The target was a DUF5615 domain-containing protein from candidate division MSBL1.

Target sequence: MGKVKILADENVRREVVAILKNLEVNIEHVSEAGRRGLSDKKQLEYANKKGRAVLTHDADFTQISEKTENKGVIYVTKPVSAKREAKEVLDVVDSYEPKEIENLIIFVPQS

Starting nanobody (VHH), numbered sequentially along the chain: EVQLVESGGGLVQAGGFLRLSCELRGSITNVNQMAWFRQAPGKEREFVAGMLAKTYYAEFVKGRFTISRDNAKSTVYLQMSSLKPEDTAIYFCARLVYAGVPSWEEAAKYWGRGTQVTVSS

Computed backbone of the complex, before any changes:
Amino acid sequence: MGKVKILADENVRREVVAILKNLEVNIEHVSEAGRRGLSDKKQLEYANKKGRAVLTHDADFTQISEKTENKGVIYVTKPVSAKREAKEVLDVVDSYEPKEIENLIIFVPQS
Amino acid sequence: EVQLVESGGGLVQAGGFLRLSCELRGSITNVNQMAWFRQAPGKEREFVAGMLAKTYYAEFVKGRFTISRDNAKSTVYLQMSSLKPEDTAIYFCARLVYAGVPSWEEAAKYWGRGTQVTVSS
């Protein structure tokens, strides 16, 4: 059983993605996948096809995800440092199996 | 659209048992993240049992209730036994959508209309 895999939305900083890659998290940025500029619906479809949870700062993305089957969403609710954001994401990857995160929207940071 | 339909409530004598059912319909039909809550008259709605990766129960349950699921039927159950008059309440099922939030109630997005359970002494 594999670990949670992540697709980072275009609003996710490159520093966060780089930190997570160095921590051996399986993460792609939408720009690396050639998927820049797609609607939230299309990005969700792509993430589902690839078995990836979506990392996003966009509350509108969560609204679509509430109504549609998905592989999980990690929603960053407020600005934090790239290091803190990466740590919060790593904690999610370490806490959930892929089946456990399906159809959940996980708010980070957690107080 | 996500809809939850509870059934199985009714009048039962103390010491008896009931099985509540909740069927999910609409755009999300898996029942992997579900919970039961209850609300007695004049009281706040309170968590009863939840199902995520594992099951969780409120302290007052004390082993008397069991949450379970059947994904093929898109249905979650609450098996209730050793019922007491203080278990009298409207029981609600809920689809949990959020995590990393302070309470079970805040984790829920979609709610059923509830089913009445009345336990006579």
């Amino acid at each position: 059983m594999g670990k949670v895999k992540i697709l980072a939305d275009e609003n996710v900083r490159r520093e966060v993605v780089a930190i997570l890659k160095n921590l051996e998290v399986n993460i792609e940025h939408v720009s690396e996948a050639g998927r820049r500029g797609l609607s939230d619906k299309k990005q969700l479809e792509y993430a589902n096809k690839k078995g990836r949870a979506v990392l996003t700062h966009d509350a509108d993305f969560t609204q679509i995800s509430e109504k549609t089957e998905n592989k999980g969403v990690i929603y960053v609710t407020k600005p934090v440092s790239a290091k803190r954001e990466a740590k919060e994401v790593l904690d999610v990857v370490d806490s959930y199996e892929p089946k456990e995160i399906e159809n959940l929207i996980i708010f980070v940071p957690q107080s | 659209e996500v809809q939850l339909v509870e059934s199985g409530g009714g009048l039962v004598q103390a010491g008896g048992f009931l099985r509540l059912s909740c069927e999910l319909r609409g755009s999300i039909t898996n029942v992997n993240q579900m919970a039961w809550f209850r609300q007695a008259p004049g009281k706040e709605r309170e968590f009863v049992a939840g199902m995520l990766a594992k099951t969780y129960y409120a302290e007052f349950v004390k082993g008397r209730f069991t949450i379970s699921r059947d994904n093929a039927k898109s249905t979650v159950y609450l098996q209730m036994s050793s019922l007491k008059p203080e278990d009298t309440a409207i029981y609600f099922c809920a689809r949990l959508v959020y995590a990393g939030v302070p309470s079970w109630e805040e984790a829920a997005k979609y709610w059923g209309r509830g089913t009445q359970v009345t336990v006579s002494s």

All structures, and every gain, loss or lack of change in binding, were computed rather than measured.

Trial 1 changed I to M at position 28 (CDR1) and A to Y at position 99 (CDR3), and was predicted to weaken binding. M28 traded contact with target K67 for E66 and N103. Y99 kept the backbone hydrogen bonds to target I105 and F107 and added one to Y96. These contacts did not explain the decline.

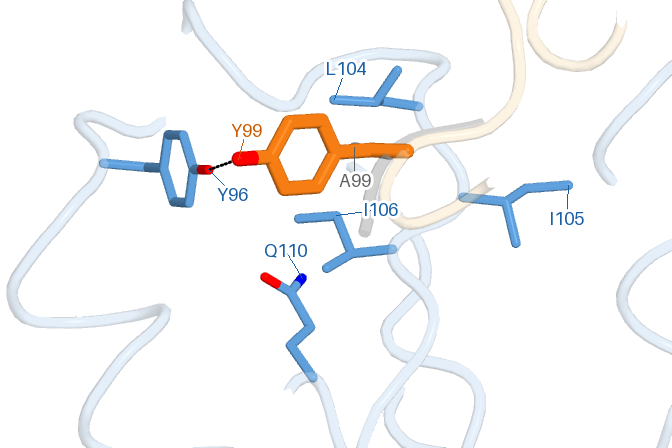
A to Y at position 99 near target Y96, L104 and I106, with the old side chain gray, the new one orange and target residues blue. Dashes in these pictures mark polar contacts in a single prediction; the text follows the consensus of the predictions, so the two can differ.

Trial 2 made two CDR3 mutations, R to Y at position 95 and Y to E at position 98. Computed binding fell sharply, and no reliable pose emerged. Binder R95 had only grazed target N103, but Y98 had hydrogen-bonded to target E66 and rested against I105 and F107. Glutamate there would remove the ring and bring like charges together.

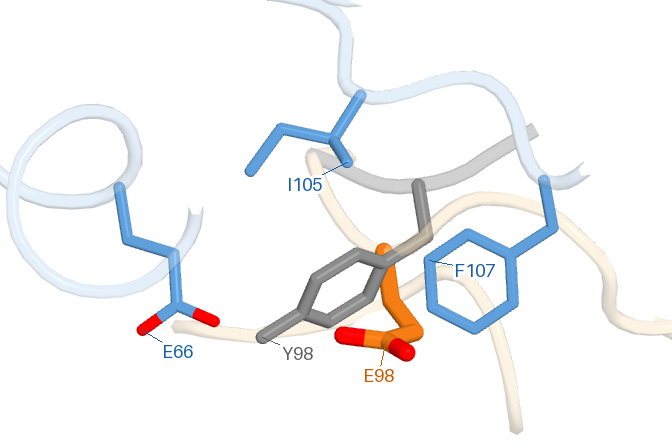
Y to E at position 98, overlaid on the earlier pose, with target E66, I105 and F107.

Trial 3 combined I to T at position 28, Q to N at position 33 (CDR1) and A to G at position 53 (CDR2). It was predicted to bind more tightly and became the parent sequence. T28 made no lasting contact, N33 hydrogen-bonded to the target backbone at E100 instead of E102, and G53 only brushed the target. Binder V97 and Y110 lost contacts with target E66. Smaller side chains may have eased the fit, but the contacts offered no clear reason.

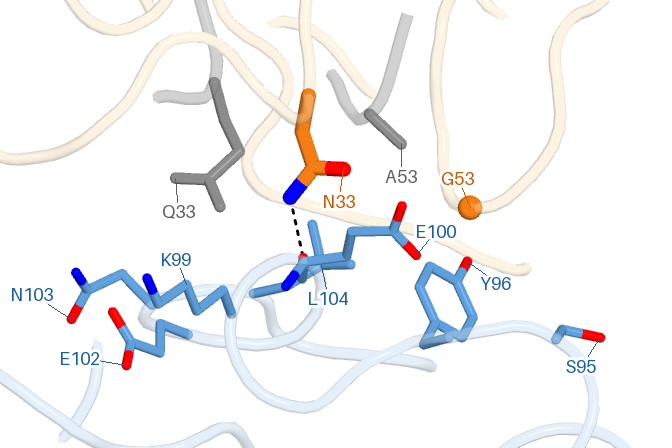
Q to N at position 33 and A to G at position 53, with target Y96, E100, E102 and L104.

Trial 4, V to D at position 97 and Y to D at position 98, gave a much poorer predicted binder that could not be placed confidently. V97 had paired with the backbone of target I105. Two carboxylates probably suited neither that nonpolar strand nor the acidic E66 nearby.

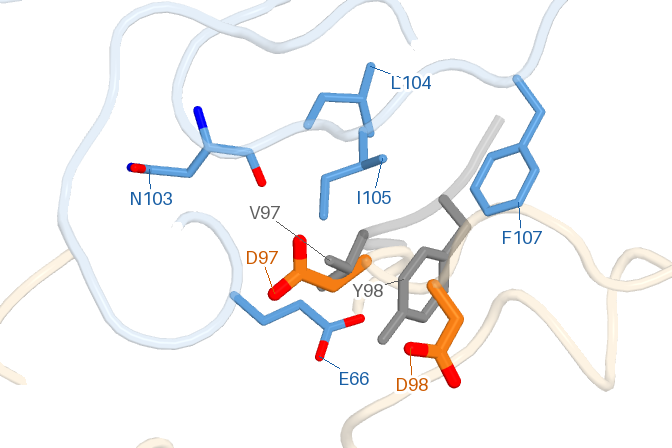
V to D at position 97 and Y to D at position 98, overlaid on the earlier pose, with target E66, I105 and F107.

Trial 5 introduced N to W at position 33, R to K at position 95 and G to S at position 100 (CDR3). Computed binding dropped steeply, leaving the pose uncertain. N33 had bonded to the backbone of target E100 and touched L104, whereas the other two residues made only glancing contacts. Tryptophan may have been too bulky, though it was not tested alone.

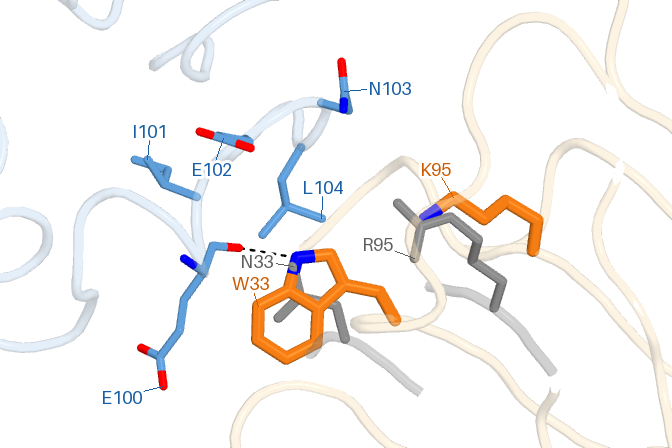
N to W at position 33 and R to K at position 95, with target E100, N103 and L104.

In trial 6, L to E at position 52 (CDR2), V to I at position 97 and G to E at position 100 were predicted to weaken binding greatly. No dependable complex was found. Binder L52 had lain against target L104, a nonpolar contact that a charged glutamate would probably serve poorly.

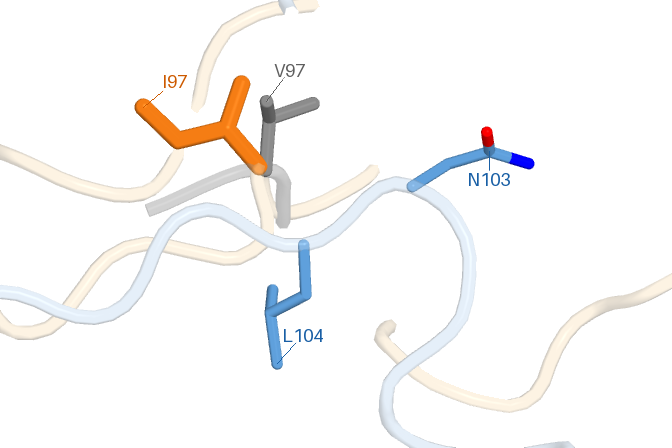
V to I at position 97, overlaid on the earlier pose, with target N103 and L104.

Trial 7 changed N to H at position 33, G to A at position 53 and V to L at position 97. Computed binding was essentially unchanged, and the parent sequence stayed. H33 preserved asparagine's contacts, A53 met target Y96, and L97 reached target E66 while still pairing with I105. The added packing brought no net benefit.

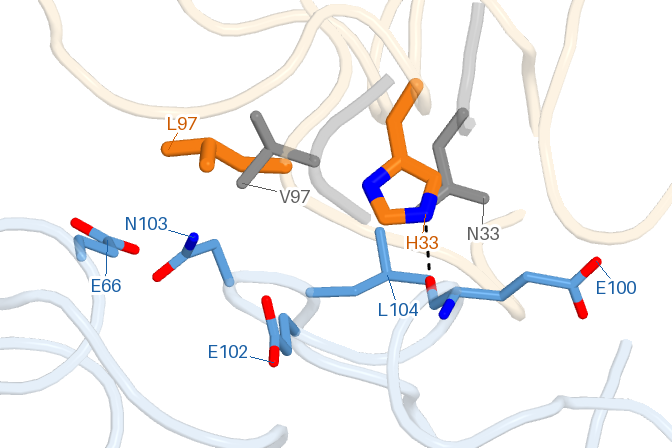
N to H at position 33 and V to L at position 97, with target E66, E100 and L104.

With L to Y at position 52 and V to Y at position 101 (CDR3), trial 8 was predicted to bind more weakly. Y52 added contact with target E100, but Y101 only skimmed F107, against which valine had packed. Binder Y98 lost target E66, and A99 lost its backbone bond to F107. New CDR1 contacts with target K67 apparently did not compensate for the loosened CDR3.

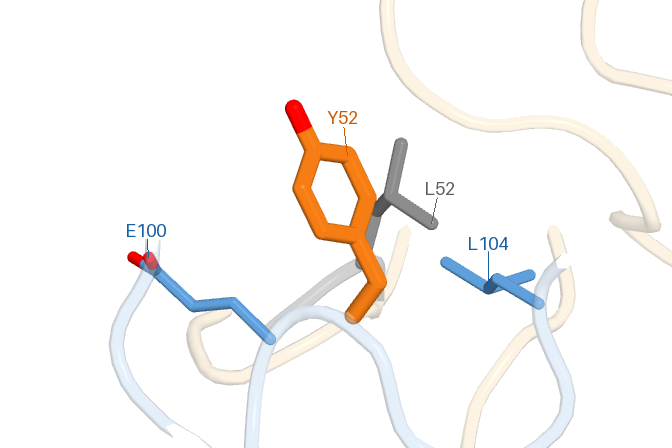
L to Y at position 52, with the old binder overlaid on the new pose, near target E100 and L104.

Trial 9 paired L to A at position 96 (CDR3) with V to Y at position 101, and was a far poorer predicted binder, with no trustworthy pose. Tyrosine again replaced the valine that met target F107. Binder L96 had scarcely touched target L104, but may have supported the loop's shape.

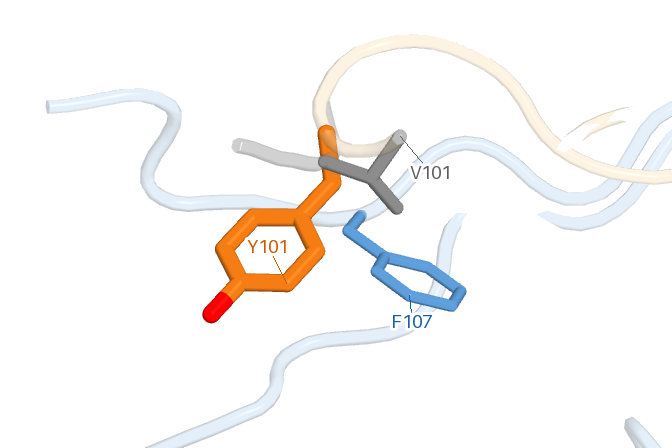
V to Y at position 101 beside target F107.

In trial 10, N to V at position 30 (CDR1) and G to S at position 53 lowered computed binding. S53 gained packing against target Y96, but valine's nonpolar side chain could not replace the hydrogen bond from N30 to the backbone of target K99, a plausible cost.

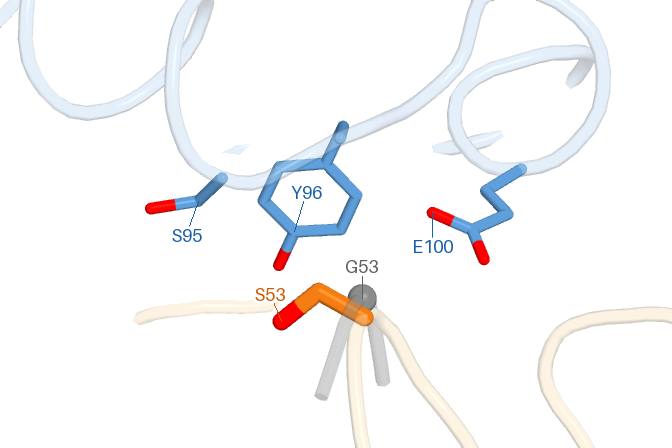
G to S at position 53 near target S95, Y96 and E100.

Trial 11 brought N to Y at position 32 (CDR1), K to R at position 54 (CDR2) and E to S at position 106 (CDR3). These were predicted to strengthen binding and were carried forward. Binder N32 had bonded to the backbone of target K99, whereas Y32 lay against K99 and E100, whose long side chains offer carbon surface to a ring. Positions 54 and 106 had no stable contact before or after, although shedding a negative charge might also have helped.

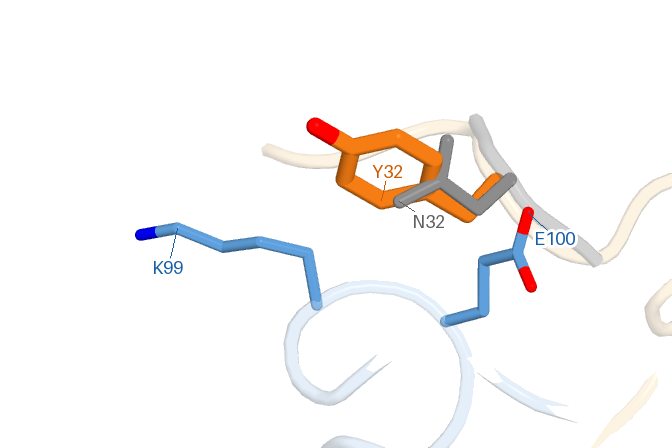
N to Y at position 32 beside target K99 and E100.

Trial 12 changed N to Q at position 33 and V to Q at position 97. Computed binding went up, making this the new parent sequence. The restored, longer Q33 hydrogen-bonded to the target backbone at both E100 and E102. Q97 kept the pairing with target I105 and reached E66, where a neutral polar side chain seemed well suited. The backbone of binder G100 also gained a bond to target S111.

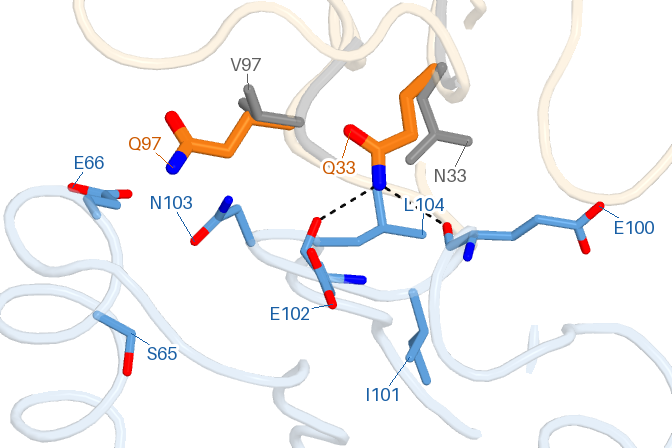
N to Q at position 33 and V to Q at position 97, with target E66, E100, E102 and L104.

Trial 13, with L to R at position 52, Q to V at position 97 and V to G at position 101, was predicted to bind much more weakly. R52 touched target Y96 as well as L104, but put a charge against nonpolar surface. V97 lost target E66, glycine had no side chain to cover F107, and the bond to S111 disappeared.

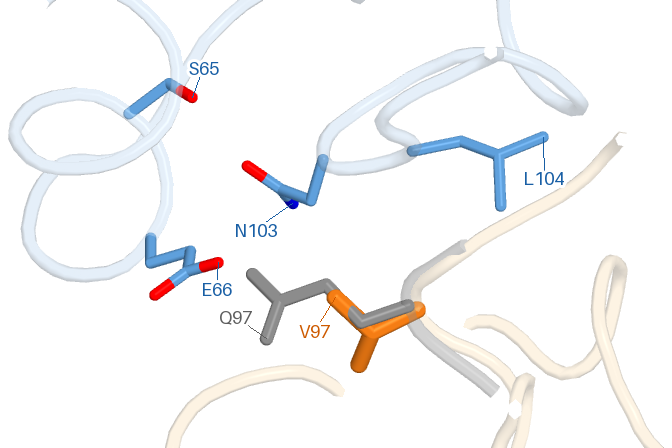
Q to V at position 97 near target S65, E66 and N103.

Trial 14 changed Y to R at position 98, A to V at position 99 and G to K at position 100. Computed binding went down substantially, and the nanobody docked differently. R98 left target E66, I105 and F107 for Q110, while V99 lost the backbone pairing with I105 and F107. A salt bridge from K100 to target D91 apparently could not make up for this.

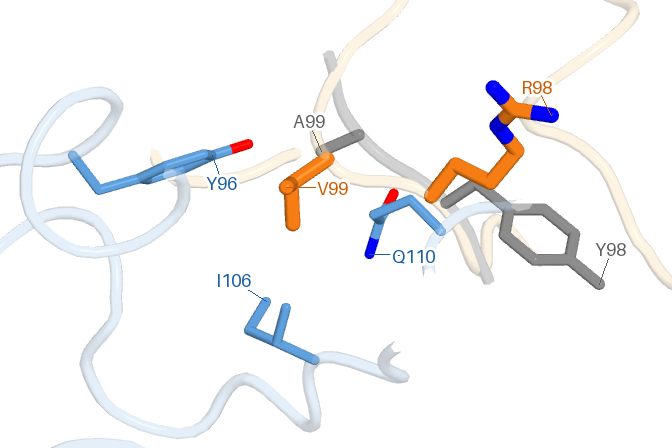
Y to R at position 98 and A to V at position 99, with the old binder overlaid on the new pose, near target Y96, I106 and Q110.

Trial 15 combined Y to N at position 32 with L to F at position 52 and yielded a much poorer predicted binder. In an altered pose, N32 bonded to the backbone of target N103 instead of covering K99 and E100, and F52 spread over target Y96, L104 and I106. Either the lost ring or the added one could have caused the shift.

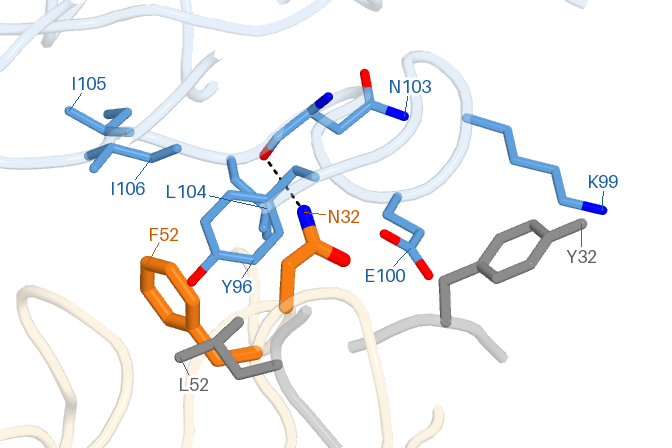
Y to N at position 32 and L to F at position 52, with target Y96, K99, N103, L104 and I106.

In trial 16, Y to N at position 32, G to A at position 53 and Q to V at position 97 were predicted to weaken binding severely. These reversions restored hydrogen bonding to target K99, added packing on Y96, and came with a salt bridge from binder K109 to target E66. Losing the Y32 and Q97 packing and the bond to target S111 probably outweighed those gains.

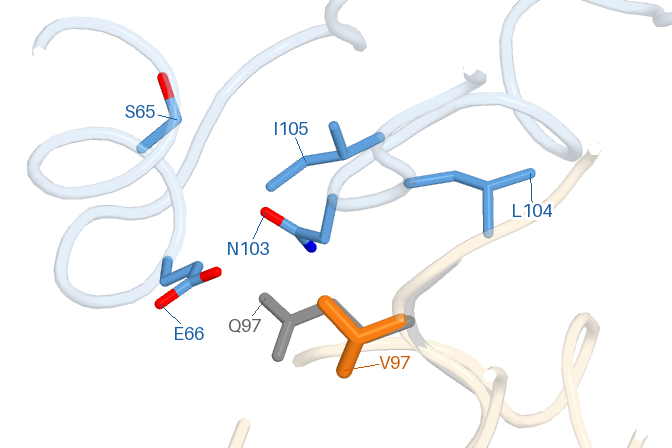
Q to V at position 97 near target S65, E66 and I105.

The best design came from trial 12. It was predicted to bind far more tightly than the start, with a confidently modelled interface.

Final sequence: EVQLVESGGGLVQAGGFLRLSCELRGSTTNVYQMAWFRQAPGKEREFVAGMLGRTYYAEFVKGRFTISRDNAKSTVYLQMSSLKPEDTAIYFCARLQYAGVPSWESAAKYWGRGTQVTVSS

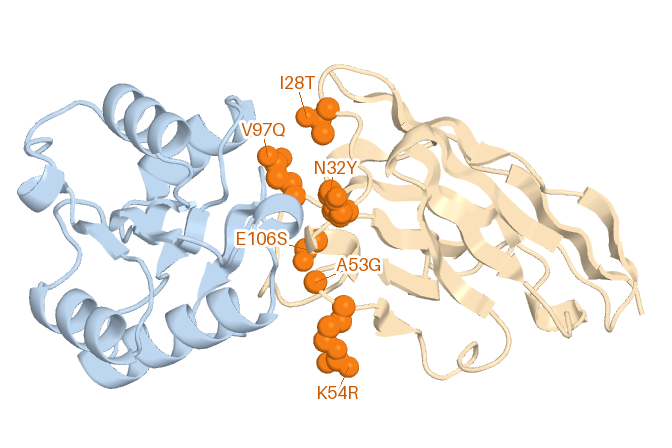
The whole final complex, with the target pale blue, the binder pale orange and side chains that differ from the start as orange spheres.

No mutation was tested alone, so the preferences were inferred from combinations. The predictions favored a CDR3 that paired with the target's I105 to F107 strand through the backbone of binder positions 97 and 99. They favored neutral, polar Q97 and aromatic Y98 beside target E66, small A99 and G100, and compact, nonpolar V101 against F107. Outside CDR3, they favored the Y32 ring on target K99 and E100, the Q33 amide reaching the target backbone, and L52 on L104.

Mutations to avoid, by these predictions, were charged residues at binder positions 52, 98 and 100, aromatic rings at 52 and 101, and larger side chains at 99. Extra contacts or a new salt bridge did not rescue designs that loosened the central strand pairing.